The target is the mandelate racemase/muconate lactonizing enzyme C-terminal domain-containing protein from a Poribacteria bacterium.

Target sequence: MGQAVGLPIAQMLGPSQSEVPIAYWSHSFPPKIMRQETEIAIESGFKAHKFKRRAHTDVIDQVECIFEVCPEDYEITIDANCTFGIPERVIEIGRQLQKYPQVKCLESPIDQEDVDGYRQLKDSLGYPLVIHFGSSHPTISLSTDTYDYYVLGSWAPSIMRYANIISSANKPFWMQMGFTGISAVFMAHLAAAIPNASLAHVSLFRLLEHSLLAEPLQISKGKAKVPEKPGFGIEIDMDAIDKYRVA

Starting minibinder, the first reference: MVELSEFDLEEVYEFFVGQARERGIEIPESLRDKVYEKARELHEKHGFVKSEALIEWVKEEYPEVWKEAN

Predicted structure:
């Protein structure tokens, strides 16, 4: 459609931005590796960093290593995948995190259906609380005013429908999509056309050796440029596709 | 209240084994169940299981493992 009309896909979806905020993504690495990840993120042009927290690490050690090298305006999101377990543990950790002003929100600190637990966290901590949209029933999550931000990704049965529902509730969200540079560009086009998709978006495309694009997605000052050529505005690297074709 | 899933427990164990190996310690497979029990205890107490804590515990409870590495 975009190539036939001579417009980028984002502009065909409605009013759109030329750039979208994007975050660097890290697995649950031990502190030394987390520091290295942060140095790479800064050198690559990122201003925001989401990392996973799992049971084999003390999250305070991870944050301290990021804090030691990150700039003052760096933004940290902690994604616990519900592994903090109970609200009391999150509150204890959250109080320790307050000395790191770069920590901006907590994603999935506990079971995403535990509305009472999230209420307790909201009453006890000043952090925005984030869940995956649809992990608890949308009518419950939106009506309780307990969840501050949402994540919307490829798991959604209809990304645009969910984006409209979240937007109608006047909640900001970020998108999280796939492992390829192609899916990252798709994400960038969608986000550019959705005003409430205003938080730093996440793609795991940097986990692959090659982005599968002739020109990799350009990141500068925490933003990814939305390709301006018609359609998705990308050229596929056919040599890379042949080289990394699944055996 | 919140138990480590079998997947999370396996993840904790494998990370611990790797950290021990970096220190020159090979954890015998015969200790897996004992390490799992200790990991559950530490997780219940702290909400995390650092490899250093498991290493110190092995030093105390199974010194023969430590002596073979040194």
């Amino acid at each position: 459609m975009g190539q036939a009309v001579g417009l980028p896909i984002a502009q065909m979806l409605g009013p759109s931005q030329s750039e979208v905020p994007i975050a660097y993504w890290s697995h649950s690495f031990p502190p030394k590796i987390m520091r290295q990840e942060t140095e790479i993120a800064i050198e690559s042009g990122f201003k925001a960093h989401k990392f996973k927290r799992r049971a084999h690490t003390d999250v305070i050690d991870q944050v301290e290593c990021i804090f030691e090298v990150c700039p003052e305006d760096y933004e940290i999101t902690i994604d616990a995948n519900c592994t903090f377990g109970i609200p009391e543990r999150v509150i204890e950790i959250g109080r320790q995190l307050q000395k790191y002003p770069q920590v901006k929100c907590l994603e999935s600190p506990i079971d995403q259906e535990d509305v009472d637990g999230y209420r307790q966290l909201k009453d006890s901590l000043g952090y925005p609380l984030v869940i995956h949209f649809g992990s608890s029933h949308p009518t419950i999550s939106l009506s309780t005013d307990t969840y501050d931000y949402y994540v919307l990704g490829s798991w959604a049965p209809s990304i645009m429908r969910y984006a409209n529902i979240i937007s109608s509730a006047n909640k900001p969200f970020w998108m999280q999509m796939g492992f390829t540079g192609i899916s990252a560009v798709f994400m960038a086009h969608l986000a550019a056309a959705i005003p409430n998709a205003s938080l730093a978006h996440v793609s795991l495309f940097r986990l692959l050796e090659h982005s599968l694009l002739a020109e990799p997605l350009q990141i500068s000052k925490g933003k990814a440029k939305v390709p301006e050529k018609p359609g998705f505005g990308i050229e596929i690297d056919m040599d890379a596709i042949d080289k990394y074709r699944v055996a | 209240m919140v138990e480590l899933s079998e997947f999370d427990l396996e993840e904790v164990y494998e990370f611990f084994v790797g950290q021990a190996r970096e220190r020159g310690i090979e954890i015998p497979e015969s200790l897996r169940d004992k390490v799992y029990e200790k990991a559950r205890e530490l997780h219940e107490k702290h909400g995390f299981v650092k490899s250093e804590a498991l290493i110190e515990w092995v030093k105390e409870e199974y010194p023969e493992v430590w002596k073979e590495a040194n």

The structures and the shifts in binding described here are all computed by a model from predicted interfaces; none has been measured.

Q: The first trial makes two changes to the binder at once: V12L in helix 1 and F48S in the loop after helix 2. What happens to predicted binding?

A: The pair is predicted to destabilize the complex strongly, and the reference stays as it is. In the reference, the binder's Val12 lies against the target's Ala55 and His56, while Phe48 covers Thr57 and Asp58. The model settles on no reliable arrangement for the variant, so its new contacts are unknown. Serine is small and polar and may give up Phe48's cover, but the two changes cannot be separated.

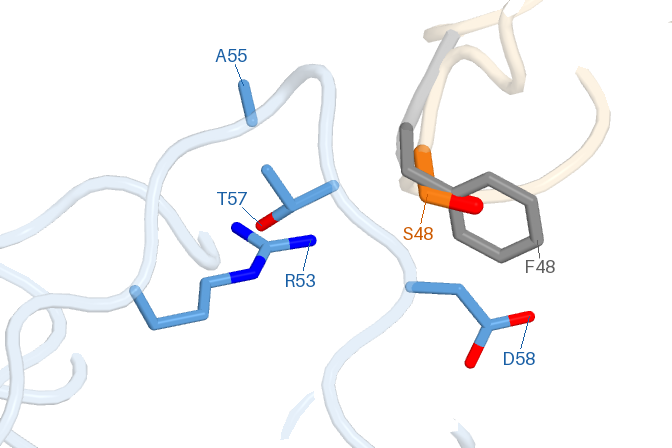
Close-up of F48S, with the old side chain in gray, the new one in orange and the target's Arg53, Ala55, Thr57 and Asp58 in blue. Throughout, dashed lines are the polar contacts of just the one model drawn; the description keeps to bonds found in a majority of the models.

Q: Next to Phe48 in the same binder loop sits Val49. What does V49S do?

A: Predicted binding is much weaker, so Val49 stays. Its backbone shares a hydrogen bond with the backbone of the target's Ala55. Serine also has a backbone that could make this bond, so the contacts alone don't explain the size of the loss, and the variant's own placement is too uncertain to help. One inference is that a small polar side chain suits this spot less well than a greasy one.

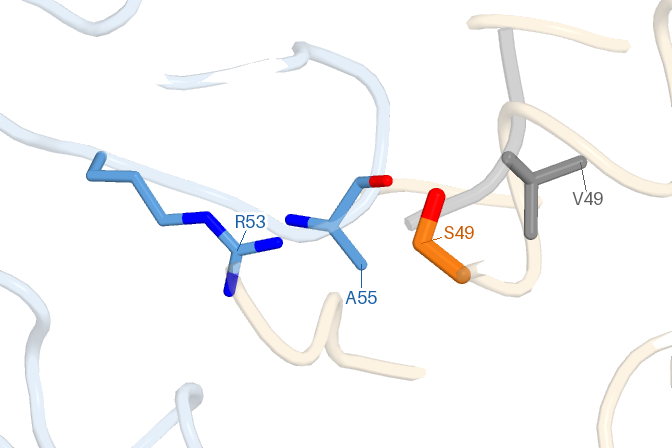
Close-up of V49S, the variant laid onto the earlier design's pose, with the target's Arg53 and Ala55.

Q: Gly47 opens this stretch of loop and has no side chain at all. How does the complex respond to G47Y?

A: It is predicted to be strongly destabilized, and glycine is kept. In the reference, the backbone of Gly47 hydrogen-bonds to the target's Arg53. With tyrosine the model finds no dependable pose, so the fate of that bond is unknown. A likely reason is bulk: a large ring has to fit where there was no side chain before.

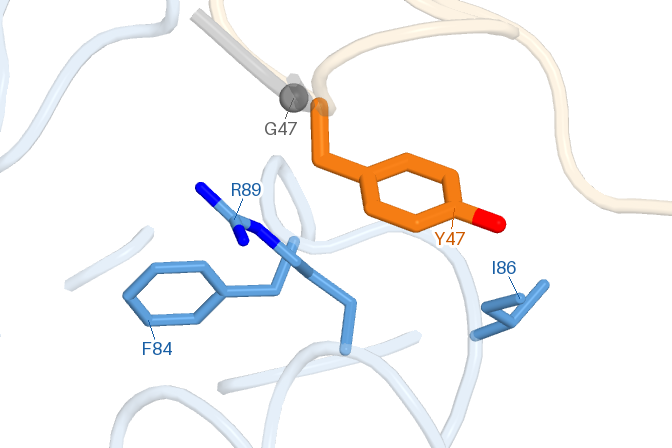
Close-up of G47Y, with the target's Phe84, Ile86 and Arg89.

Q: Now to helix 2 of the binder, where His43 sits. Does H43Y help or hurt?

A: Predicted binding is improved, and H43Y becomes part of the reference. His43 only grazes the target's Ala55 and Arg89. Tyr43 rests firmly against Ala55, and its side chain hydrogen-bonds to the backbone of Thr83. The binder's Glu11 also comes to lie against Arg54. The gain plausibly comes from a larger aromatic side chain that also carries a polar group.

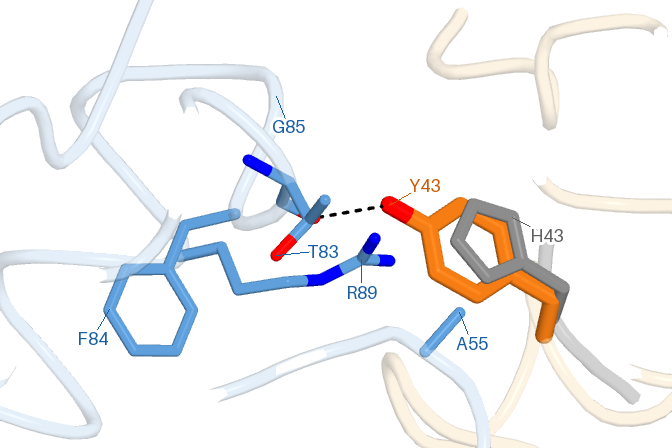
Close-up of H43Y, with the target's Ala55, Thr83, Phe84, Gly85 and Arg89.

Q: Val12 in helix 1 returns, this time alone. What does V12K do?

A: The change is predicted to destabilize the complex strongly, and valine stays. Val12 touches the target's Ala55 and His56 in the reference, whereas the lysine variant has no pose that can be trusted. The inference is that a long, charged side chain is a poor substitute for a compact, greasy one here.

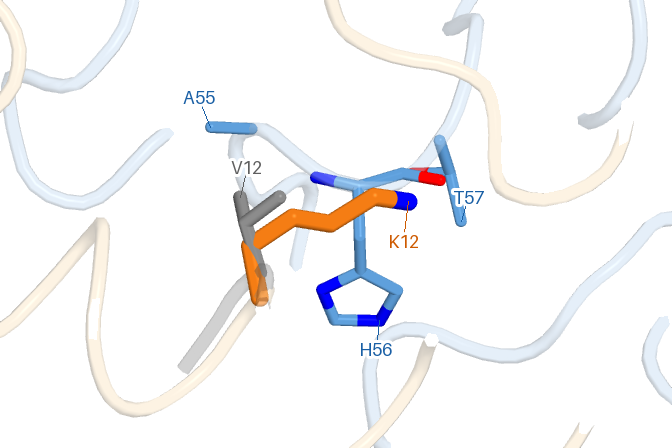
Close-up of V12K, the variant laid onto the earlier design's pose, with the target's Ala55, His56 and Thr57.

Q: Two binder loops change together: L4F, ahead of helix 1, and G47D, after helix 2. Where does predicted binding go?

A: It falls steeply, and neither change is kept. Leu4 makes only slight contact with the target's Ala55, while the backbone of Gly47 hydrogen-bonds to Arg53. No credible pose emerges for the double variant. Aspartate adds a charged side chain where there was none, which may be costly, but phenylalanine at position 4 could equally be at fault.

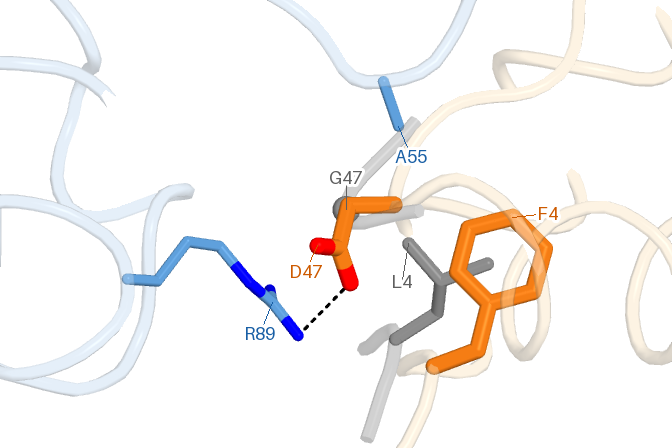
Close-up of L4F and G47D, with the target's Ala55 and Arg89.

Q: Glu11, in helix 1 of the binder, carries a negative charge. What if E11Q removes it?

A: The complex is predicted to be stabilized, and E11Q joins the reference. Glu11 forms a salt bridge with the target's Arg54 and also touches His56. Gln11 loses the salt bridge but stays against His56 and gains a hydrogen bond to it. Nearby, the binder's Phe7 now lies on Arg54 and Asp8 on Ala55. It seems that a neutral polar side chain can serve here better than a charged one.

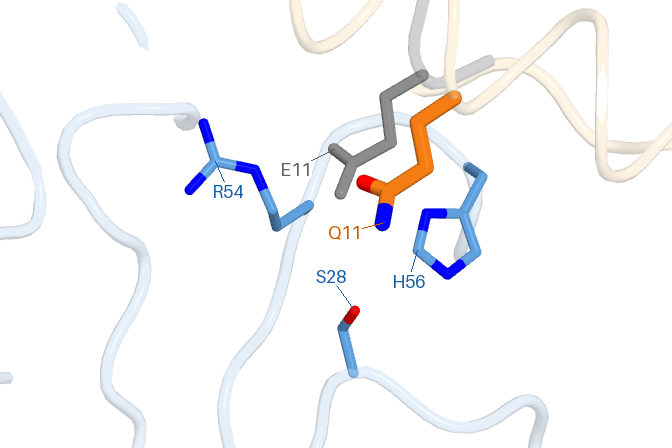
Close-up of E11Q, with the target's Ser28, Arg54 and His56.

Q: Phe7 sits near the start of helix 1. Could F7E, which brings in a negative charge, do better?

A: Predicted binding is reduced, so phenylalanine remains. Phe7 lies against the target's Arg54, but Glu7 holds no lasting contact, even though its charge is opposite to arginine's. Gln11 picks up contact with Arg54, while Asp8 loses Ala55. The lost aromatic surface is a plausible cause.

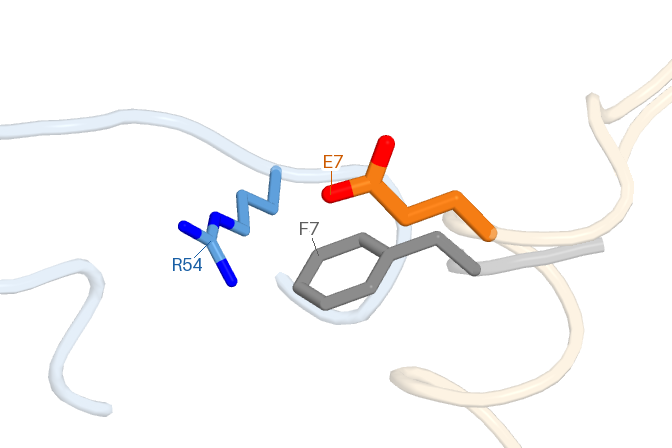
Close-up of F7E, with the target's Arg54.

Q: One trial combines F15I in helix 1 with G47W in the loop after helix 2. What is the result?

A: Predicted binding is weaker, and both changes are dropped. Phe15 touches the target's Pro30, while Ile15 touches His56 instead. Trp47 keeps the backbone hydrogen bond to Arg53 and adds contact with Phe84, Gly85 and Arg89. More contact at position 47 therefore does not bring a better prediction. Losing the aromatic ring at 15 may matter, but the pair leaves this open.

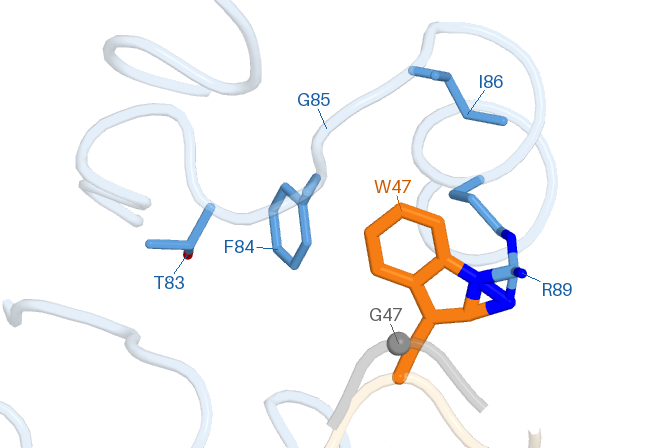
Close-up of G47W, with the target's Thr83, Phe84, Gly85, Ile86 and Arg89.

Q: Phe48 is tested alone with F48W, one aromatic for a larger one. Is bigger better?

A: Not in this reference: the change is predicted to destabilize the complex, and Phe48 stays. Both side chains cover the target's Thr57 and Asp58. The differences lie elsewhere. Lys50 loses its salt bridge with Asp61, Val2 its contact with Ile86 and Asp8 its contact with Ala55, while the backbone of Tyr43 gains a hydrogen bond to Arg89. The lost charge pairing may contribute.

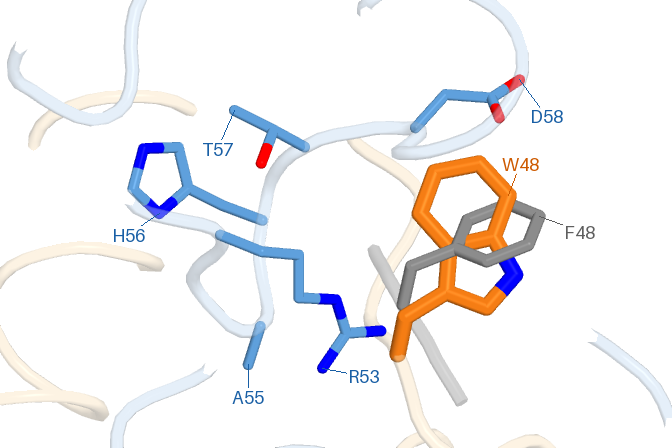
Close-up of F48W, with the target's Arg53, Ala55, His56, Thr57 and Asp58.

Q: L4F comes back, now paired with Y43Q in helix 2. How does the pair fare?

A: Predicted binding is far weaker, and the reference keeps Leu4 and Tyr43. Leu4 barely meets the target's Ala55; Tyr43 rests on Ala55 and reaches the backbone of Thr83 through a side-chain hydrogen bond. The variant's pose is unreliable. Glutamine is polar but lacks tyrosine's ring, a possible reason for the drop, though L4F may share the blame.

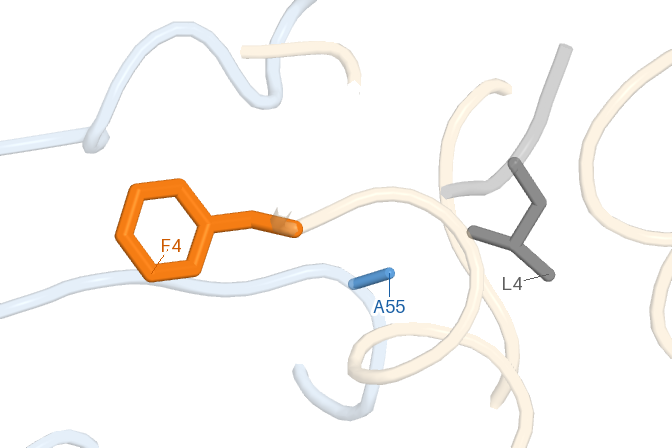
Close-up of L4F, the variant laid onto the earlier design's pose, with the target's Ala55.

Q: Two changes fall within helix 1: F15W and Q19E. What do they do together?

A: Together they are predicted to stabilize the complex, and both enter the reference. Phe15 meets only the target's Pro30, whereas Trp15 spreads over Ser28, Phe29, Pro30, His56 and Thr57. Position 19 has no lasting contact before or after. The binder also shifts: Leu4 now touches Ala55 and His56, and Val2 trades Ile86 for Thr83, while Asp8 and Val12 leave Ala55. Tryptophan's broad aromatic surface is the likelier source of the gain, but Q19E is not tested apart from it.

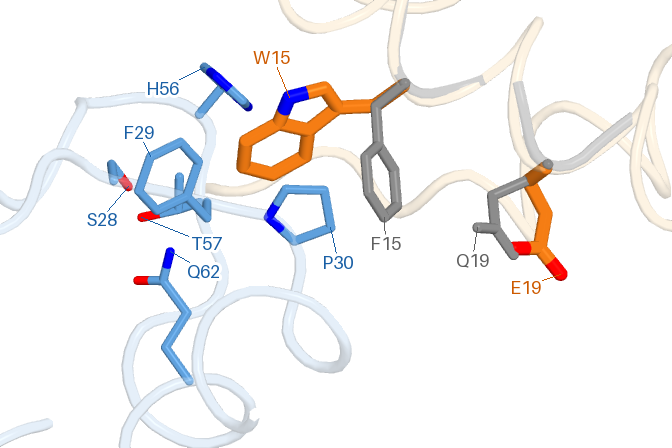
Close-up of F15W and Q19E, the old binder laid onto the new pose, with the target's Ser28, Phe29, Pro30, His56, Thr57 and Gln62.

Q: Farther along helix 1 sits Glu22. What follows from E22G?

A: Predicted binding is unchanged, and the glutamate is kept. It only brushes the target's Lys32, and glycine has no lasting contact. The binder shifts: Val2 moves from Thr83 to Gly85 and Ile86, Leu4 leaves Ala55 and His56, and Asp8 gains Arg54. These gains and losses may roughly cancel.

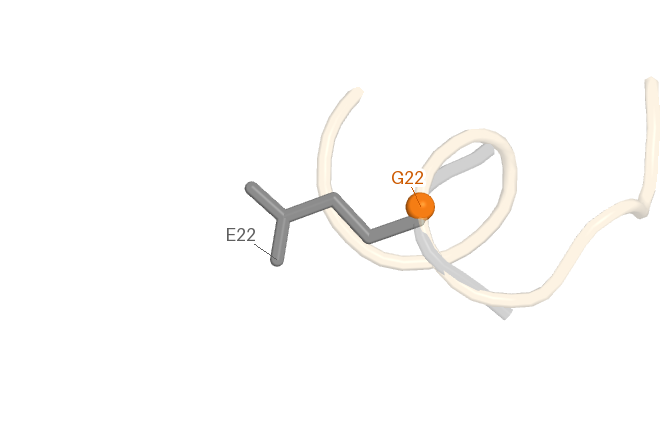
Close-up of E22G, the old binder laid onto the new pose, with no target residue near enough to be drawn.

Q: Y43F removes only the hydroxyl group from the binder's Tyr43. Does that matter?

A: Predicted binding is reduced, so tyrosine stays. Both rings lie against the target's Ala55, and no hydrogen bond from Tyr43 is seen in the present reference, so the contacts don't explain the loss. It does suggest that the polar hydroxyl is worth keeping.

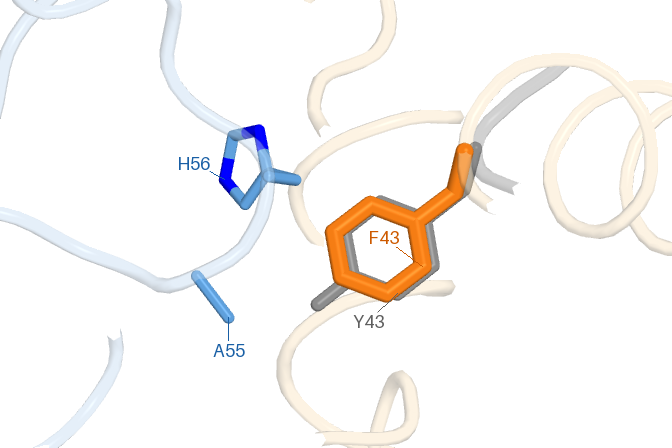
Close-up of Y43F, with the target's Ala55 and His56.

Q: F7E and F48W have each been seen before. What do they do together in the present reference?

A: Predicted binding is unchanged, and neither is carried forward. Glu7 only skims the target's Arg54, which Phe7 covers more fully, while Trp48 stays on Asp58 as Phe48 does. Each change was unfavorable in an earlier reference; the contacts don't show why the pair is tolerated now.

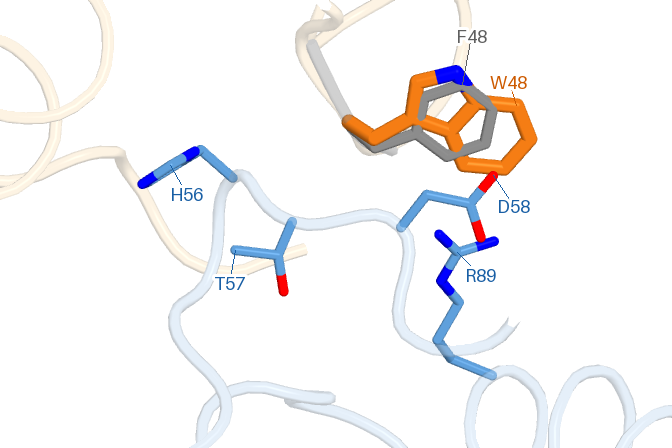
Close-up of F48W, with the target's His56, Thr57, Asp58 and Arg89.

Q: And F7E by itself, in this same reference?

A: Again there is no real change in predicted binding, and Phe7 stays. Glu7 keeps only a faint touch on the target's Arg54. The aromatic contact evidently counts for less here than it did before Trp15 and Glu19 arrived, though the contacts don't say why.

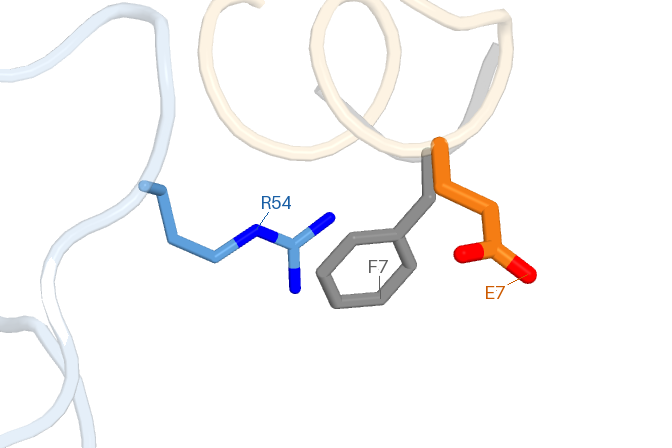
Close-up of F7E, with the target's Arg54.

Q: F48W appears once more, joined by H46F at the end of helix 2. What now?

A: The complex is predicted to be strongly destabilized, and the reference keeps His46 and Phe48. Phe46 grazes the target's Arg89 just as His46 does, and Trp48 covers Thr57 as well as Asp58. The binder shifts, with Val2 losing Thr83 and Leu4 losing Ala55 and His56, while the backbone of Val49 pairs with that of Ala55. Since F48W was tolerated alongside F7E, H46F is a suspect, but it is never tested alone.

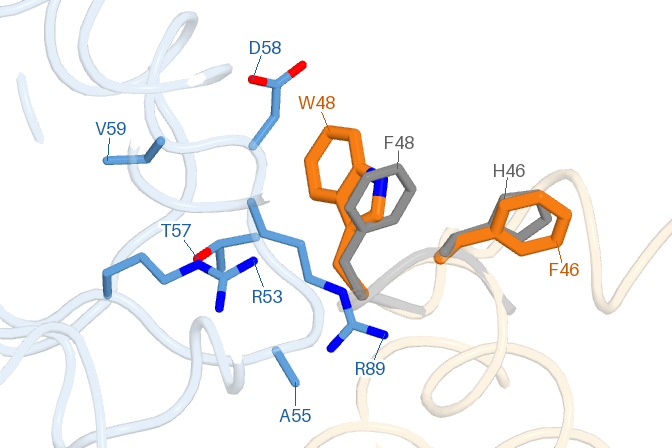
Close-up of H46F and F48W, the old binder laid onto the new pose, with the target's Arg53, Ala55, Thr57, Asp58, Val59 and Arg89.

The best design overall is the reference carrying H43Y, E11Q, F15W and Q19E, with predicted binding much stronger than at the start.

Final binder: MVELSEFDLEQVYEWFVGEARERGIEIPESLRDKVYEKARELYEKHGFVKSEALIEWVKEEYPEVWKEAN

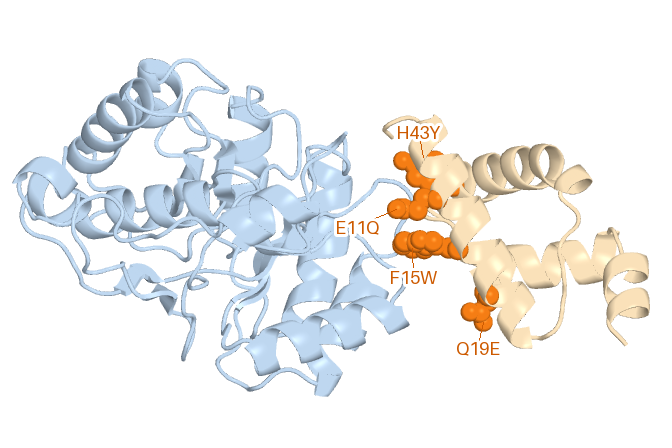
The whole final complex, with the target in pale blue, the binder in pale orange and the side chains that differ from the start as orange spheres.

What does this target want from a binder? The predictions favor a design built around the target's loop from Arg53 to Asp58, with its neighbors Ser28 to Pro30 and Thr83. Along helix 1, position 15 favors a broad aromatic, best of all tryptophan, though its gain came together with Q19E. Position 11 favors neutral, polar glutamine beside His56 over glutamate. Position 12 favors compact, greasy valine; lysine is to be avoided, while leucine was tried only alongside F48S. Phenylalanine at 7 is a safe choice, but glutamate costs little once Trp15 and Glu19 are present.

On helix 2, position 43 favors tyrosine, with both its ring and its hydroxyl, over histidine or phenylalanine. In the loop that follows, glycine at 47 is the safe choice: tyrosine alone was strongly unfavorable, and aspartate and tryptophan did poorly in company. Position 48 favors phenylalanine, with tryptophan no better, and position 49 favors valine over serine. Lys50, never varied, faces the acidic Asp58 and Asp61, so a positive charge makes sense there. L4F and H46F are best treated with caution, since both appear only in pairs that fared badly.